Interviewer: The target is a DUF4258 domain-containing protein from Planctomycetota: MQLFQKLKTLVFEERYVIGQHASERLEERGMMEWQAVVGLANGVLLKERLDAQPNPIIEVSQILEDGTRVKAVWSYLGNSGFAKLVTVHYFDEE

The starting antibody Fv is: VH: QVQLVQSGAEVKKPGASVKLSCKASGFPFKDLRVSWVRQAPGQGLEWMGEIRHYLRSTNYAQKFQGRVTITADTSTSTAYMELSSLRSEDTAVYYCARTGRQKLHEGNLWMSPGFDSWGQGTLVTVSS VL: DIQMTQSPSSLSASVGDKVTITCHASQGIGNNLAWYQQKPGKAPKPLIYAASYLQSGVPSRFSGGGSGADYTLTISSLQPEDFATYYCQQTFKRPRTFGQGTKVEIK

Here is the predicted structure of the unmutated complex.
């Protein structure tokens, strides 16, 4: 079983939150949170870090509606059983 | 602000079908998430199913599988629920309800907090 | 399906009383619980989401609590407008399910 599949299931079942940092990133980029939800379902796993602190994370390549690629960081909140969108970046942002 | 305005009352005979509408305003069409909930006279609330347009997804309670169809027309911001093969026990008030987004903490958004907006209800009476 | 059971089914109370309604889920639901108020002939009105967060415009005398499978709605000092039927709803899994309701009546 992969953390990636667990987080996709949680997000599909609407058991998730958009973190404050991610919310600020979405607003700055004119993105809607539903785009992150759709993008996760069709996303490509880049990295799974089960040992990340404070919570396990995944990094996912997601395609926006306009074809733009973004990297999304999702975490599993073990205490609540929720997924959390931690942040999102354009791939070309450095 | 979100408003849900439902179609008018219906009187039907057993075996017929009914199609109810729920026109939404005050939110983007791509964020259309609507459930249908019914309440028989003197009874509690019963979830029938939902449409989540942004995922192209419908879900129906098993009790209504095969009889209920929920659709949406995003150009008019309208959700529909059709219930077929009506019986007298389908007599109820039918509500549409929207799943909203609520903050858990400043900057955090909960994506499934329950129904934050309800239509006024539509009475469907099924009698011979 | 997750069954939701409310207690009591009805209660009688006076203005000013503290009222507590409980809601039991057949499994843990991770605070994915909402509360609604419904008056006769009206649509349900949302009160609480995520077990304990007040919907906008809901008076502070309403509070929600609990965790896991067991949740409460409390009205700290009952007002005349609070006589209604109250429903809990789990938002953890599909199908969404409601408690059978608790009718709060004037004594």
């Amino acid at each position: 079983m992969q953390l990636f599949q667990k987080l996709k299931t949680l997000v599909f079942e609407e058991r998730y939150v958009i973190g404050q940092h991610a919310s600020e990133r979405l607003e700055e980029r004119g993105m809607m949170e539903w785009q992150a939800v759709v993008g996760l379902a069709n996303g490509v796993l880049l990295k799974e870090r089960l040992d990340a602190q404070p919570n396990p994370i995944i990094e996912v390549s997601q395609i926006l509606e306009d074809g733009t690629r973004v990297k999304a960081v999702w975490s599993y909140l073990g205490n609540s059983g929720f997924a959390k969108l931690v942040t999102v970046h354009y791939f070309d942002e450095e | 602000q979100v408003q849900l305005v439902q179609s008018g009352a219906e009187v039907k005979k057993p075996g017929a079908s009914v199609k109810l509408s729920c026109k939404a305003s005050g939110f983007p069409f791509k964020d259309l998430r609507v459930s249908w909930v019914r309440q028989a006279p003197g009874q509690g609330l019963e979830w029938m199913g939902e449409i989540r347009h942004y995922l192209r997804s419908t879900n129906y309670a098993q009790k209504f599988q095969g009889r209920v169809t929920i659709t949406a027309d995003t150009s008019t911001s309208t959700a529909y629920m059709e219930l077929s093969s009506l019986r007298s026990e389908d007599t109820a008030v039918y509500y549409c309800a929207r799943t909203g987004r609520q903050k858990l903490h400043e900057g955090n958004l909960w994506m499934s907090p329950g129904f934050d907006s309800w239509g006024q209800g539509t009475l469907v009476t099924v009698s011979s | 399906d997750i069954q939701m059971t409310q207690s009591p089914s009805s209660l009688s109370a006076s203005v000013g009383d503290k009222v507590t309604i409980t809601c039991h889920a057949s499994q843990g639901i991770g605070n994915n619980l909402a509360w609604y108020q419904q008056k006769p002939g009206k649509a349900p009105k949302p009160l609480i989401y995520a077990a304990s967060y007040l919907q906008s415009g809901v008076p502070s005398r309403f509070s929600g609590g609990g965790s896991g499978a067991d949740y409460t709605l409390t009205i700290s000092s009952l007002q005349p407008e609070d006589f209604a039927t109250y429903y809990c709803q789990q938002t953890f899994k599909r199908p969404r399910t409601f408690g059978q309701g608790t009718k709060v009546e004037i004594k």

Designer: The structures and binding effects here are all judgments from a predictive model, not measurements.

Interviewer: With each chain numbered sequentially, the first step is heavy Gly107Leu, in CDR-H3. What happens?

Designer: It is predicted to be deleterious, so the starting design remains the incumbent. The glycine only grazes target Gln20, and with leucine the antibody cannot be placed reliably. The loop may need a backbone shape that glycine adopts more easily than other residues.

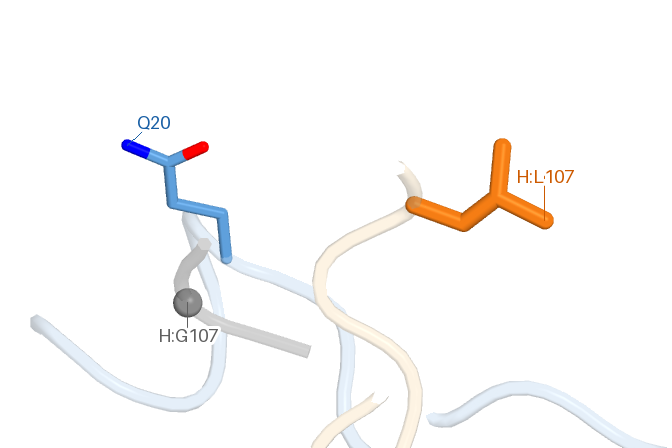
Heavy Gly107Leu overlaid on the earlier pose near target Gln20, with the old residue gray, the new orange and the target blue. The close-ups each come from a single predicted structure, whose polar contacts are dashed; some don't hold up in repeat predictions, and the text doesn't count them.

Interviewer: What about heavy Leu109Tyr/Trp110Tyr, in the same loop?

Designer: This pair is predicted to be beneficial and becomes the incumbent. Heavy Tyr109 keeps leucine's backbone hydrogen bond to target Ile18 and adds packing against target Ile18 and Ser23. Heavy Tyr110 rests on target Phe82, as the tryptophan does. Elsewhere, heavy Arg52 stops packing against target Phe12, and heavy Asp31 nears the similarly charged target Glu33. The broader ring at 109 could explain the gain, but neither mutation is tested alone.

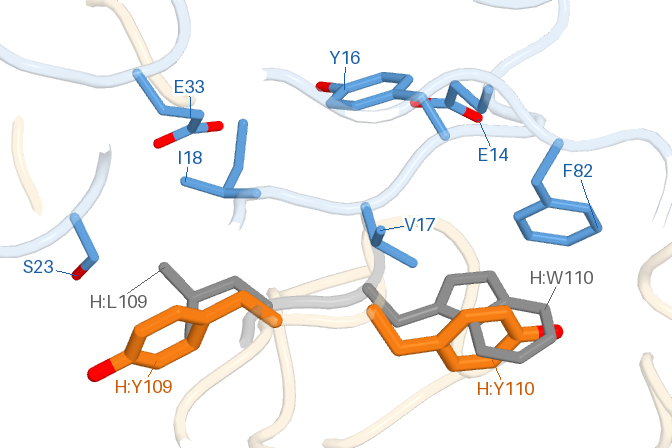
Heavy Leu109Tyr/Trp110Tyr with target residues including Ile18, Ser23 and Phe82.

Interviewer: How does light Arg94Tyr, in CDR-L3, fare?

Designer: It is predicted to be strongly deleterious and is dropped. In the incumbent, light Arg94 forms a salt bridge with target Glu14, while the variant has no dependable bound arrangement. Tyrosine can donate a hydrogen bond but carries no positive charge, which suggests that the charge pairing matters here.

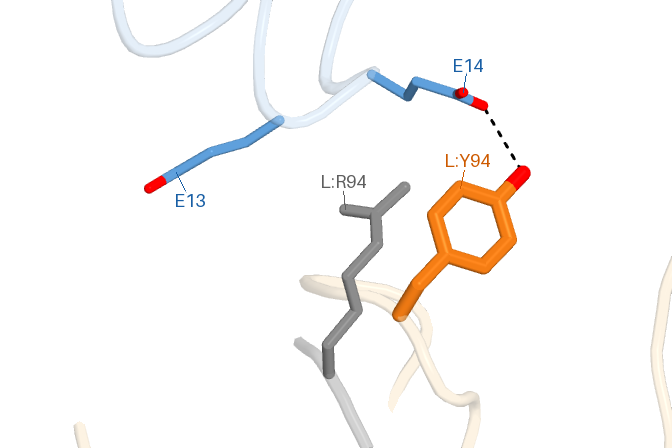
Light Arg94Tyr with target Glu13 and Glu14.

Interviewer: And heavy Arg33Pro/Tyr109Asp?

Designer: The prediction is strongly deleterious, so the incumbent stays. Heavy Arg33, in CDR-H1, pairs with target Glu14 and Glu33, and heavy Tyr109 lies against target Ile18 and Ser23. The variant's placement is too uncertain to read contacts from. Proline removes a positive charge and constrains the backbone, while aspartate trades a ring for a negative charge near an acidic surface. Either could be responsible.

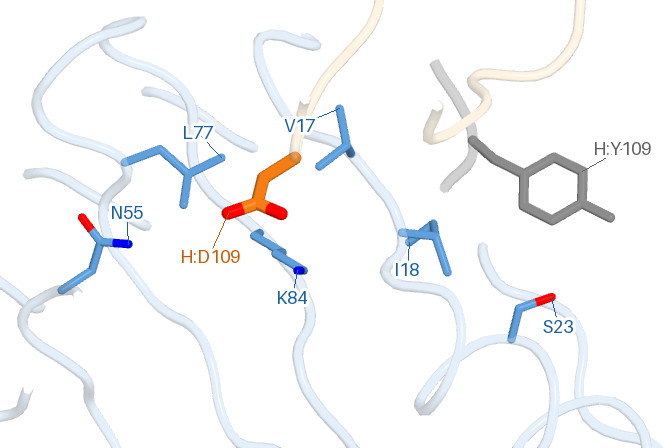
Heavy Tyr109Asp overlaid on the earlier pose, with target residues including Val17, Ile18 and Ser23.

Interviewer: What comes of heavy Gly107Arg/Ser112Gly, both in CDR-H3?

Designer: That step is predicted to be strongly deleterious and is not kept. Beforehand, heavy Gly107 brushes target Ile18 and Gln20, and heavy Ser112 sits against target Glu14. Afterward, no trustworthy complex emerges. Removing glycine at one position and adding it at another may reshape the loop, though the effects cannot be separated.

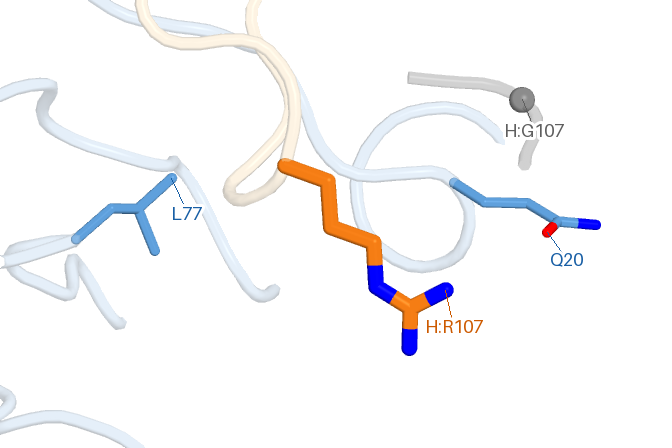
Heavy Gly107Arg overlaid on the earlier pose, with target Gln20 and Leu77.

Interviewer: What does heavy Tyr54Gln/Tyr109Asn do?

Designer: It is predicted to be strongly deleterious, leaving the incumbent in place. Heavy Tyr54, in CDR-H2, hydrogen bonds to target Glu14 and leans on target Trp34 and Val37, while heavy Tyr109 covers target Ile18 and Ser23. The model cannot settle where the variant sits. Small polar amides can still hydrogen bond, but they probably cannot replace the packing surface of the rings.

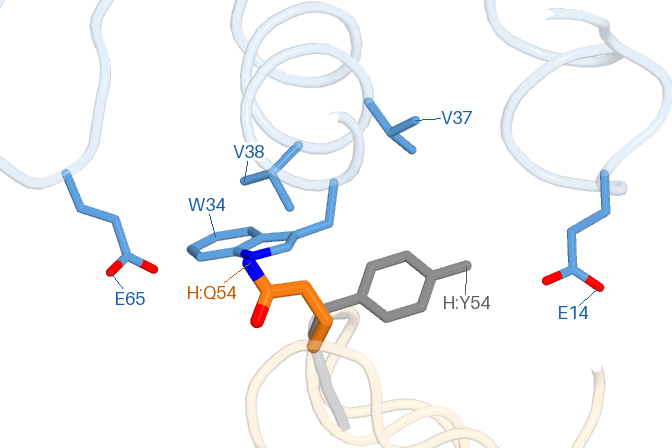
Heavy Tyr54Gln overlaid on the earlier pose, with target residues including Glu14, Trp34 and Val37.

Interviewer: How about heavy Asp31Glu/Asn108Gly?

Designer: Predicted to be beneficial, both mutations carry forward. In CDR-H1, heavy Asp31 sits close to the negative target Glu33, whereas the longer glutamate packs against target Met32. In CDR-H3, heavy Gly108 skims target Ile18, Gly19 and Gln20 much as asparagine does, without reaching target Lys84. Heavy Arg52 also gains packing and a salt bridge with target Glu14, and heavy Arg101 gains packing with target Glu33. Less repulsion or an easier loop turn could each contribute.

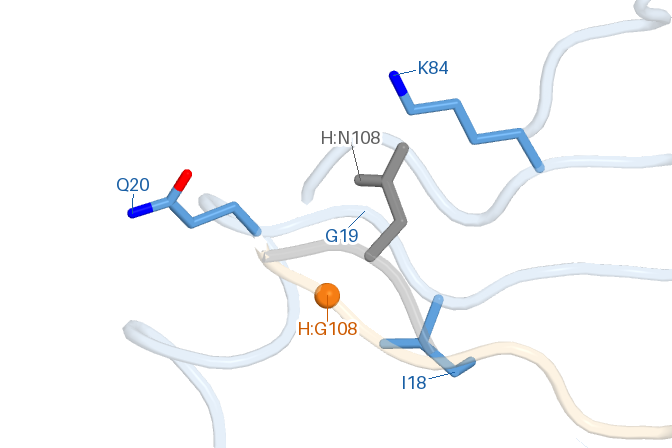
Heavy Asn108Gly with target Ile18, Gly19, Gln20 and Lys84.

Interviewer: What is the result of heavy Thr99Lys/Lys103Phe, in CDR-H3?

Designer: The pair is predicted to be strongly deleterious and is discarded. Neither original residue touches the target consistently, and the variant cannot be positioned with confidence, so the contacts do not explain this. A change in the loop's own shape is one possibility.

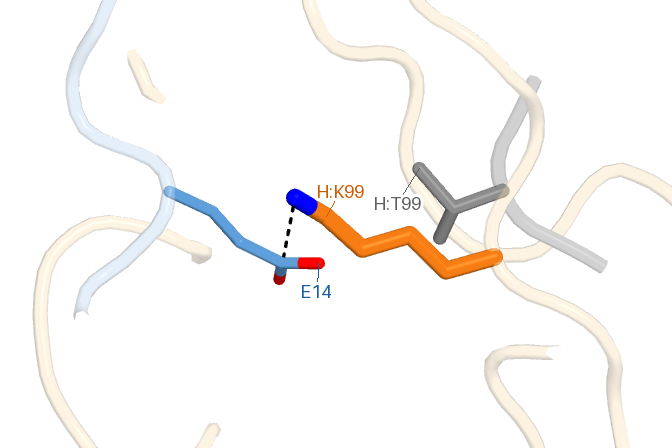
Heavy Thr99Lys with target Glu14.

Interviewer: And light Gln55His, in CDR-L2?

Designer: This mutation is predicted to be beneficial and joins the incumbent. Neither glutamine nor histidine makes lasting contact with the target. Any effect is presumably indirect, and the contacts offer no reason for it.

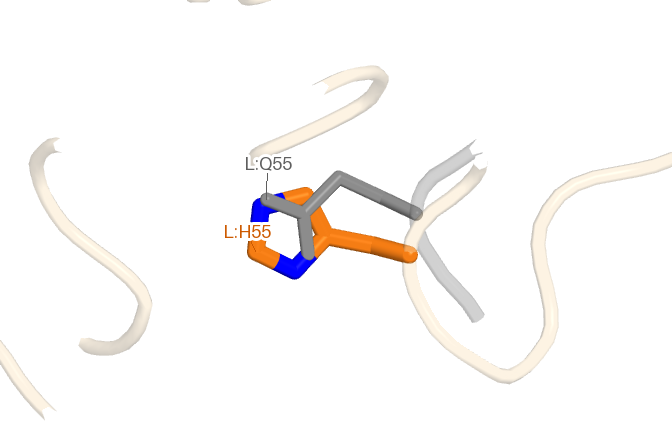
Light Gln55His, with no target residue near enough to draw.

Interviewer: What happens with heavy Tyr54His?

Designer: Histidine is predicted to be strongly deleterious, so tyrosine stays. The smaller ring still meets target Trp34, but it loses the hydrogen bond to target Glu14 and the packing against target Val37. Together with the earlier glutamine variant, this suggests that the position needs tyrosine's combination of reach, ring surface and hydroxyl. Being aromatic seems not to be enough.

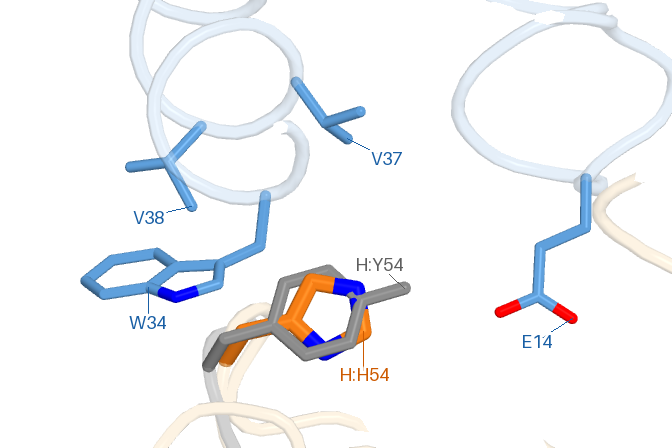
Heavy Tyr54His with target Glu14, Trp34, Val37 and Val38.

Interviewer: How does heavy Lys30Asn/Thr99Lys turn out?

Designer: It is predicted to be strongly deleterious, and the incumbent holds. Heavy Lys30, in CDR-H1, lies against target Trp34, a contact the shorter asparagine does not keep. Heavy Lys99 reaches target Glu14, unlike threonine, but only packs there. Heavy Arg33 gains bonds to target Tyr16 and Glu33, while heavy Arg52 swaps its salt bridge with target Glu14 for packing against target Phe12. Heavy Glu31 leaves target Met32, and heavy Leu104 leaves target Val17. Both steps containing heavy Lys99 fare poorly, which makes it suspect, but neither isolates it.

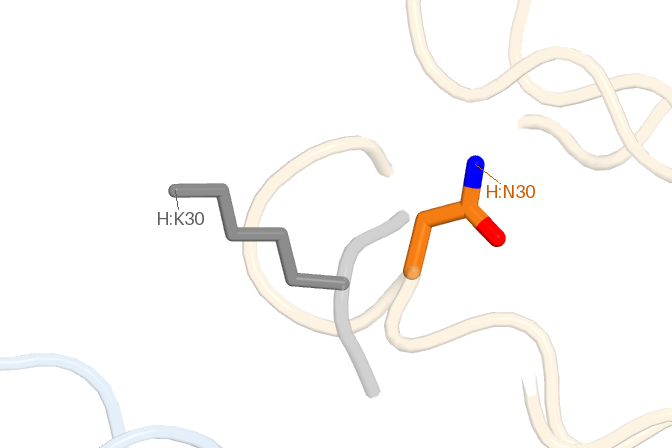
Heavy Lys30Asn, with the old binder overlaid on the new pose and no target residue near enough to draw.

Interviewer: What about heavy Gly107Ala?

Designer: Alanine is predicted to be strongly deleterious and is rejected. Glycine makes only glancing contact with target Gln20, yet adding a methyl group leaves no reliable complex. Leucine, arginine and alanine variants all lose, so I infer a need for glycine's backbone freedom or its lack of a side chain.

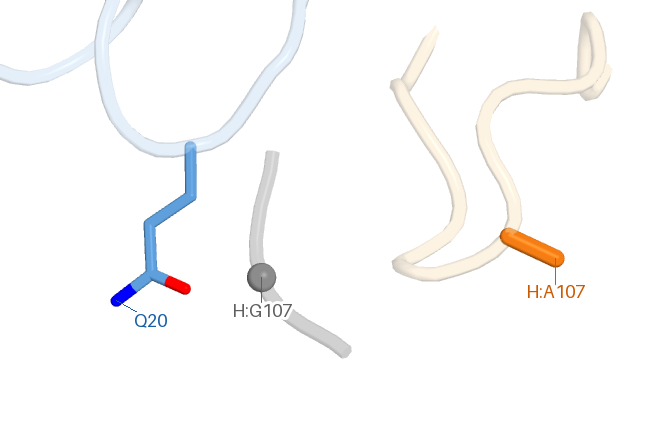
Heavy Gly107Ala overlaid on the earlier pose, with target Gln20.

Interviewer: And light Asn32Val/Arg96Leu?

Designer: This step is predicted to be neutral, so the incumbent is unchanged. In CDR-L1, light Val32 meets target Phe82 just as asparagine does. In CDR-L3, light Leu96 gives up arginine's salt bridge with target Glu14. That glutamate also loses its hydrogen bond from heavy Tyr54 and ends up near the negative heavy Glu50. Heavy Glu31 gains packing with target Trp34, heavy Arg52 replaces heavy Leu55 against target Phe12, and heavy Tyr109 leaves target Ser23. The bridge from light Arg96 therefore looks more dispensable than the one from light Arg94, although the valine might be compensating.

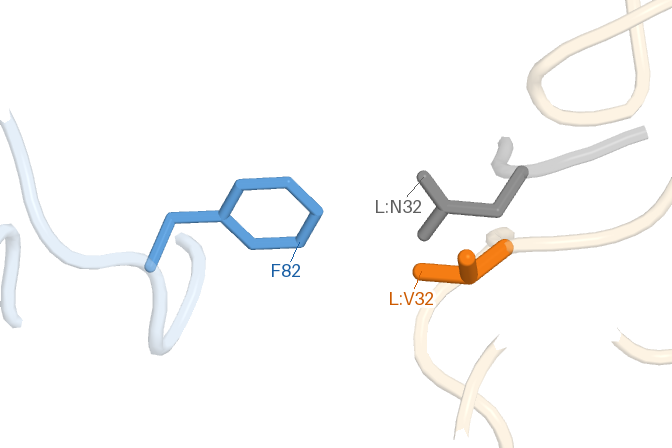
Light Asn32Val with target Phe82.

Interviewer: What does heavy Arg101Tyr/Tyr109Trp bring?

Designer: These CDR-H3 mutations are predicted to be strongly deleterious together and are not adopted. Heavy Arg101 packs against target Glu33 and forms a salt bridge with it, whereas tyrosine hardly reaches it. Heavy Trp109 retains the backbone bond to target Ile18 and hydrogen bonds to target Ser23 and Glu33. Light Lys93 also moves away from the similarly charged target Arg15. The lost salt bridge plausibly outweighs those changes, though the bulkier tryptophan may carry its own cost.

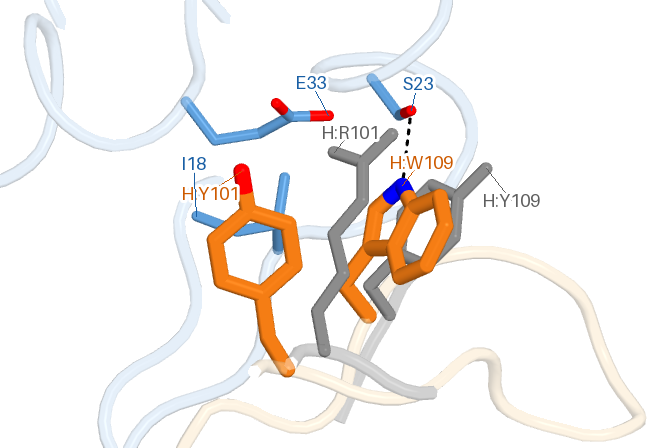
Heavy Arg101Tyr/Tyr109Trp with target Ile18, Ser23 and Glu33.

Interviewer: How does heavy Pro28Asn/Leu55Trp fare?

Designer: The predicted effect is deleterious, and the incumbent stands. In CDR-H1, heavy Pro28 has no stable target contact, and asparagine just brushes target Met32. In CDR-H2, heavy Leu55 rests on target Phe12, while tryptophan spreads over target Val11, Phe12, Val37 and Val38. Wider hydrophobic contact thus does not guarantee a better prediction. The large ring may fit awkwardly, or losing proline may loosen CDR-H1.

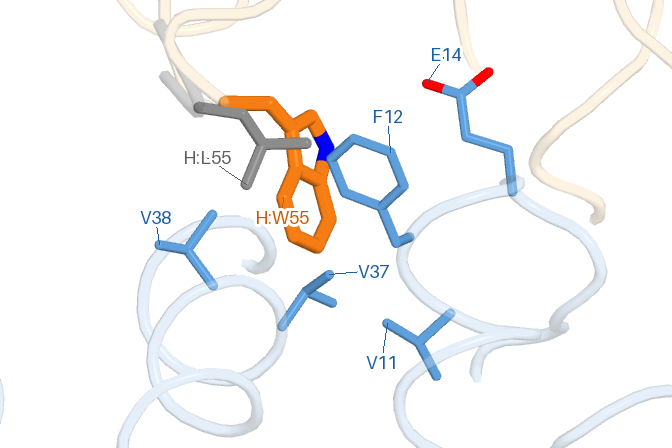
Heavy Leu55Trp with target residues including Val11, Phe12, Val37 and Val38.

Interviewer: Which design is best overall?

Designer: The one carrying heavy Asp31Glu/Asn108Gly/Leu109Tyr/Trp110Tyr and light Gln55His. Together, these are predicted to be strongly beneficial relative to the start, with moderate confidence in the modelled interface. Its sequence is: VH: QVQLVQSGAEVKKPGASVKLSCKASGFPFKELRVSWVRQAPGQGLEWMGEIRHYLRSTNYAQKFQGRVTITADTSTSTAYMELSSLRSEDTAVYYCARTGRQKLHEGGYYMSPGFDSWGQGTLVTVSS VL: DIQMTQSPSSLSASVGDKVTITCHASQGIGNNLAWYQQKPGKAPKPLIYAASYLHSGVPSRFSGGGSGADYTLTISSLQPEDFATYYCQQTFKRPRTFGQGTKVEIK

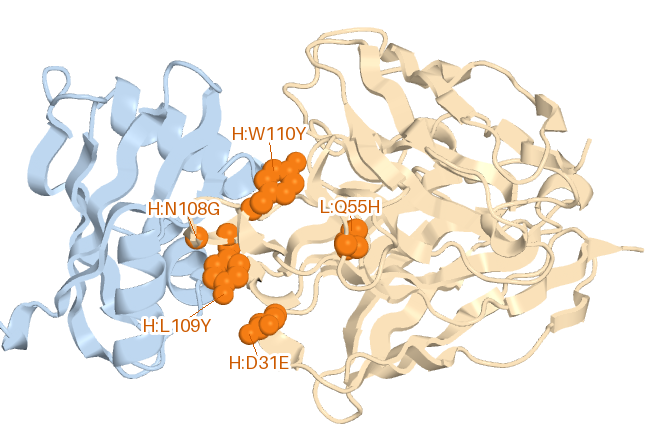
The whole final complex, with the target pale blue, the binder pale orange and the side chains that differ from the start as orange spheres.

Interviewer: So what does this target want from a binder?

Designer: The predictions favor positive side chains around its glutamates. Heavy Arg33, heavy Arg52 and light Arg94 pair with target Glu14, and heavy Arg101 pairs with target Glu33. The evidence is cleanest for light Arg94, while light Arg96 appears replaceable.

They also favor well-fitted rings. Heavy Tyr54 links target Glu14 to the hydrophobic target Trp34 and Val37. Heavy Tyr109 packs against target Ser23 while its backbone bonds to the target strand at Ile18, and heavy Tyr110 meets target Phe82. Around these, the preferred design lays the long side chains of heavy Lys30 and Glu31 against target Trp34 and Met32, and heavy Leu55 against target Phe12. It also has glycine at heavy 107 and 108, and histidine at light 55 for reasons the contacts leave open.

The predictions argue against adding a side chain at heavy 107, shrinking the tyrosine at heavy 54 or removing the charge at light 94. Paired mutations warn more tentatively against small polar residues at heavy 109, lysine at heavy 99, tryptophan at heavy 55 and losing the arginine at heavy 33 or 101.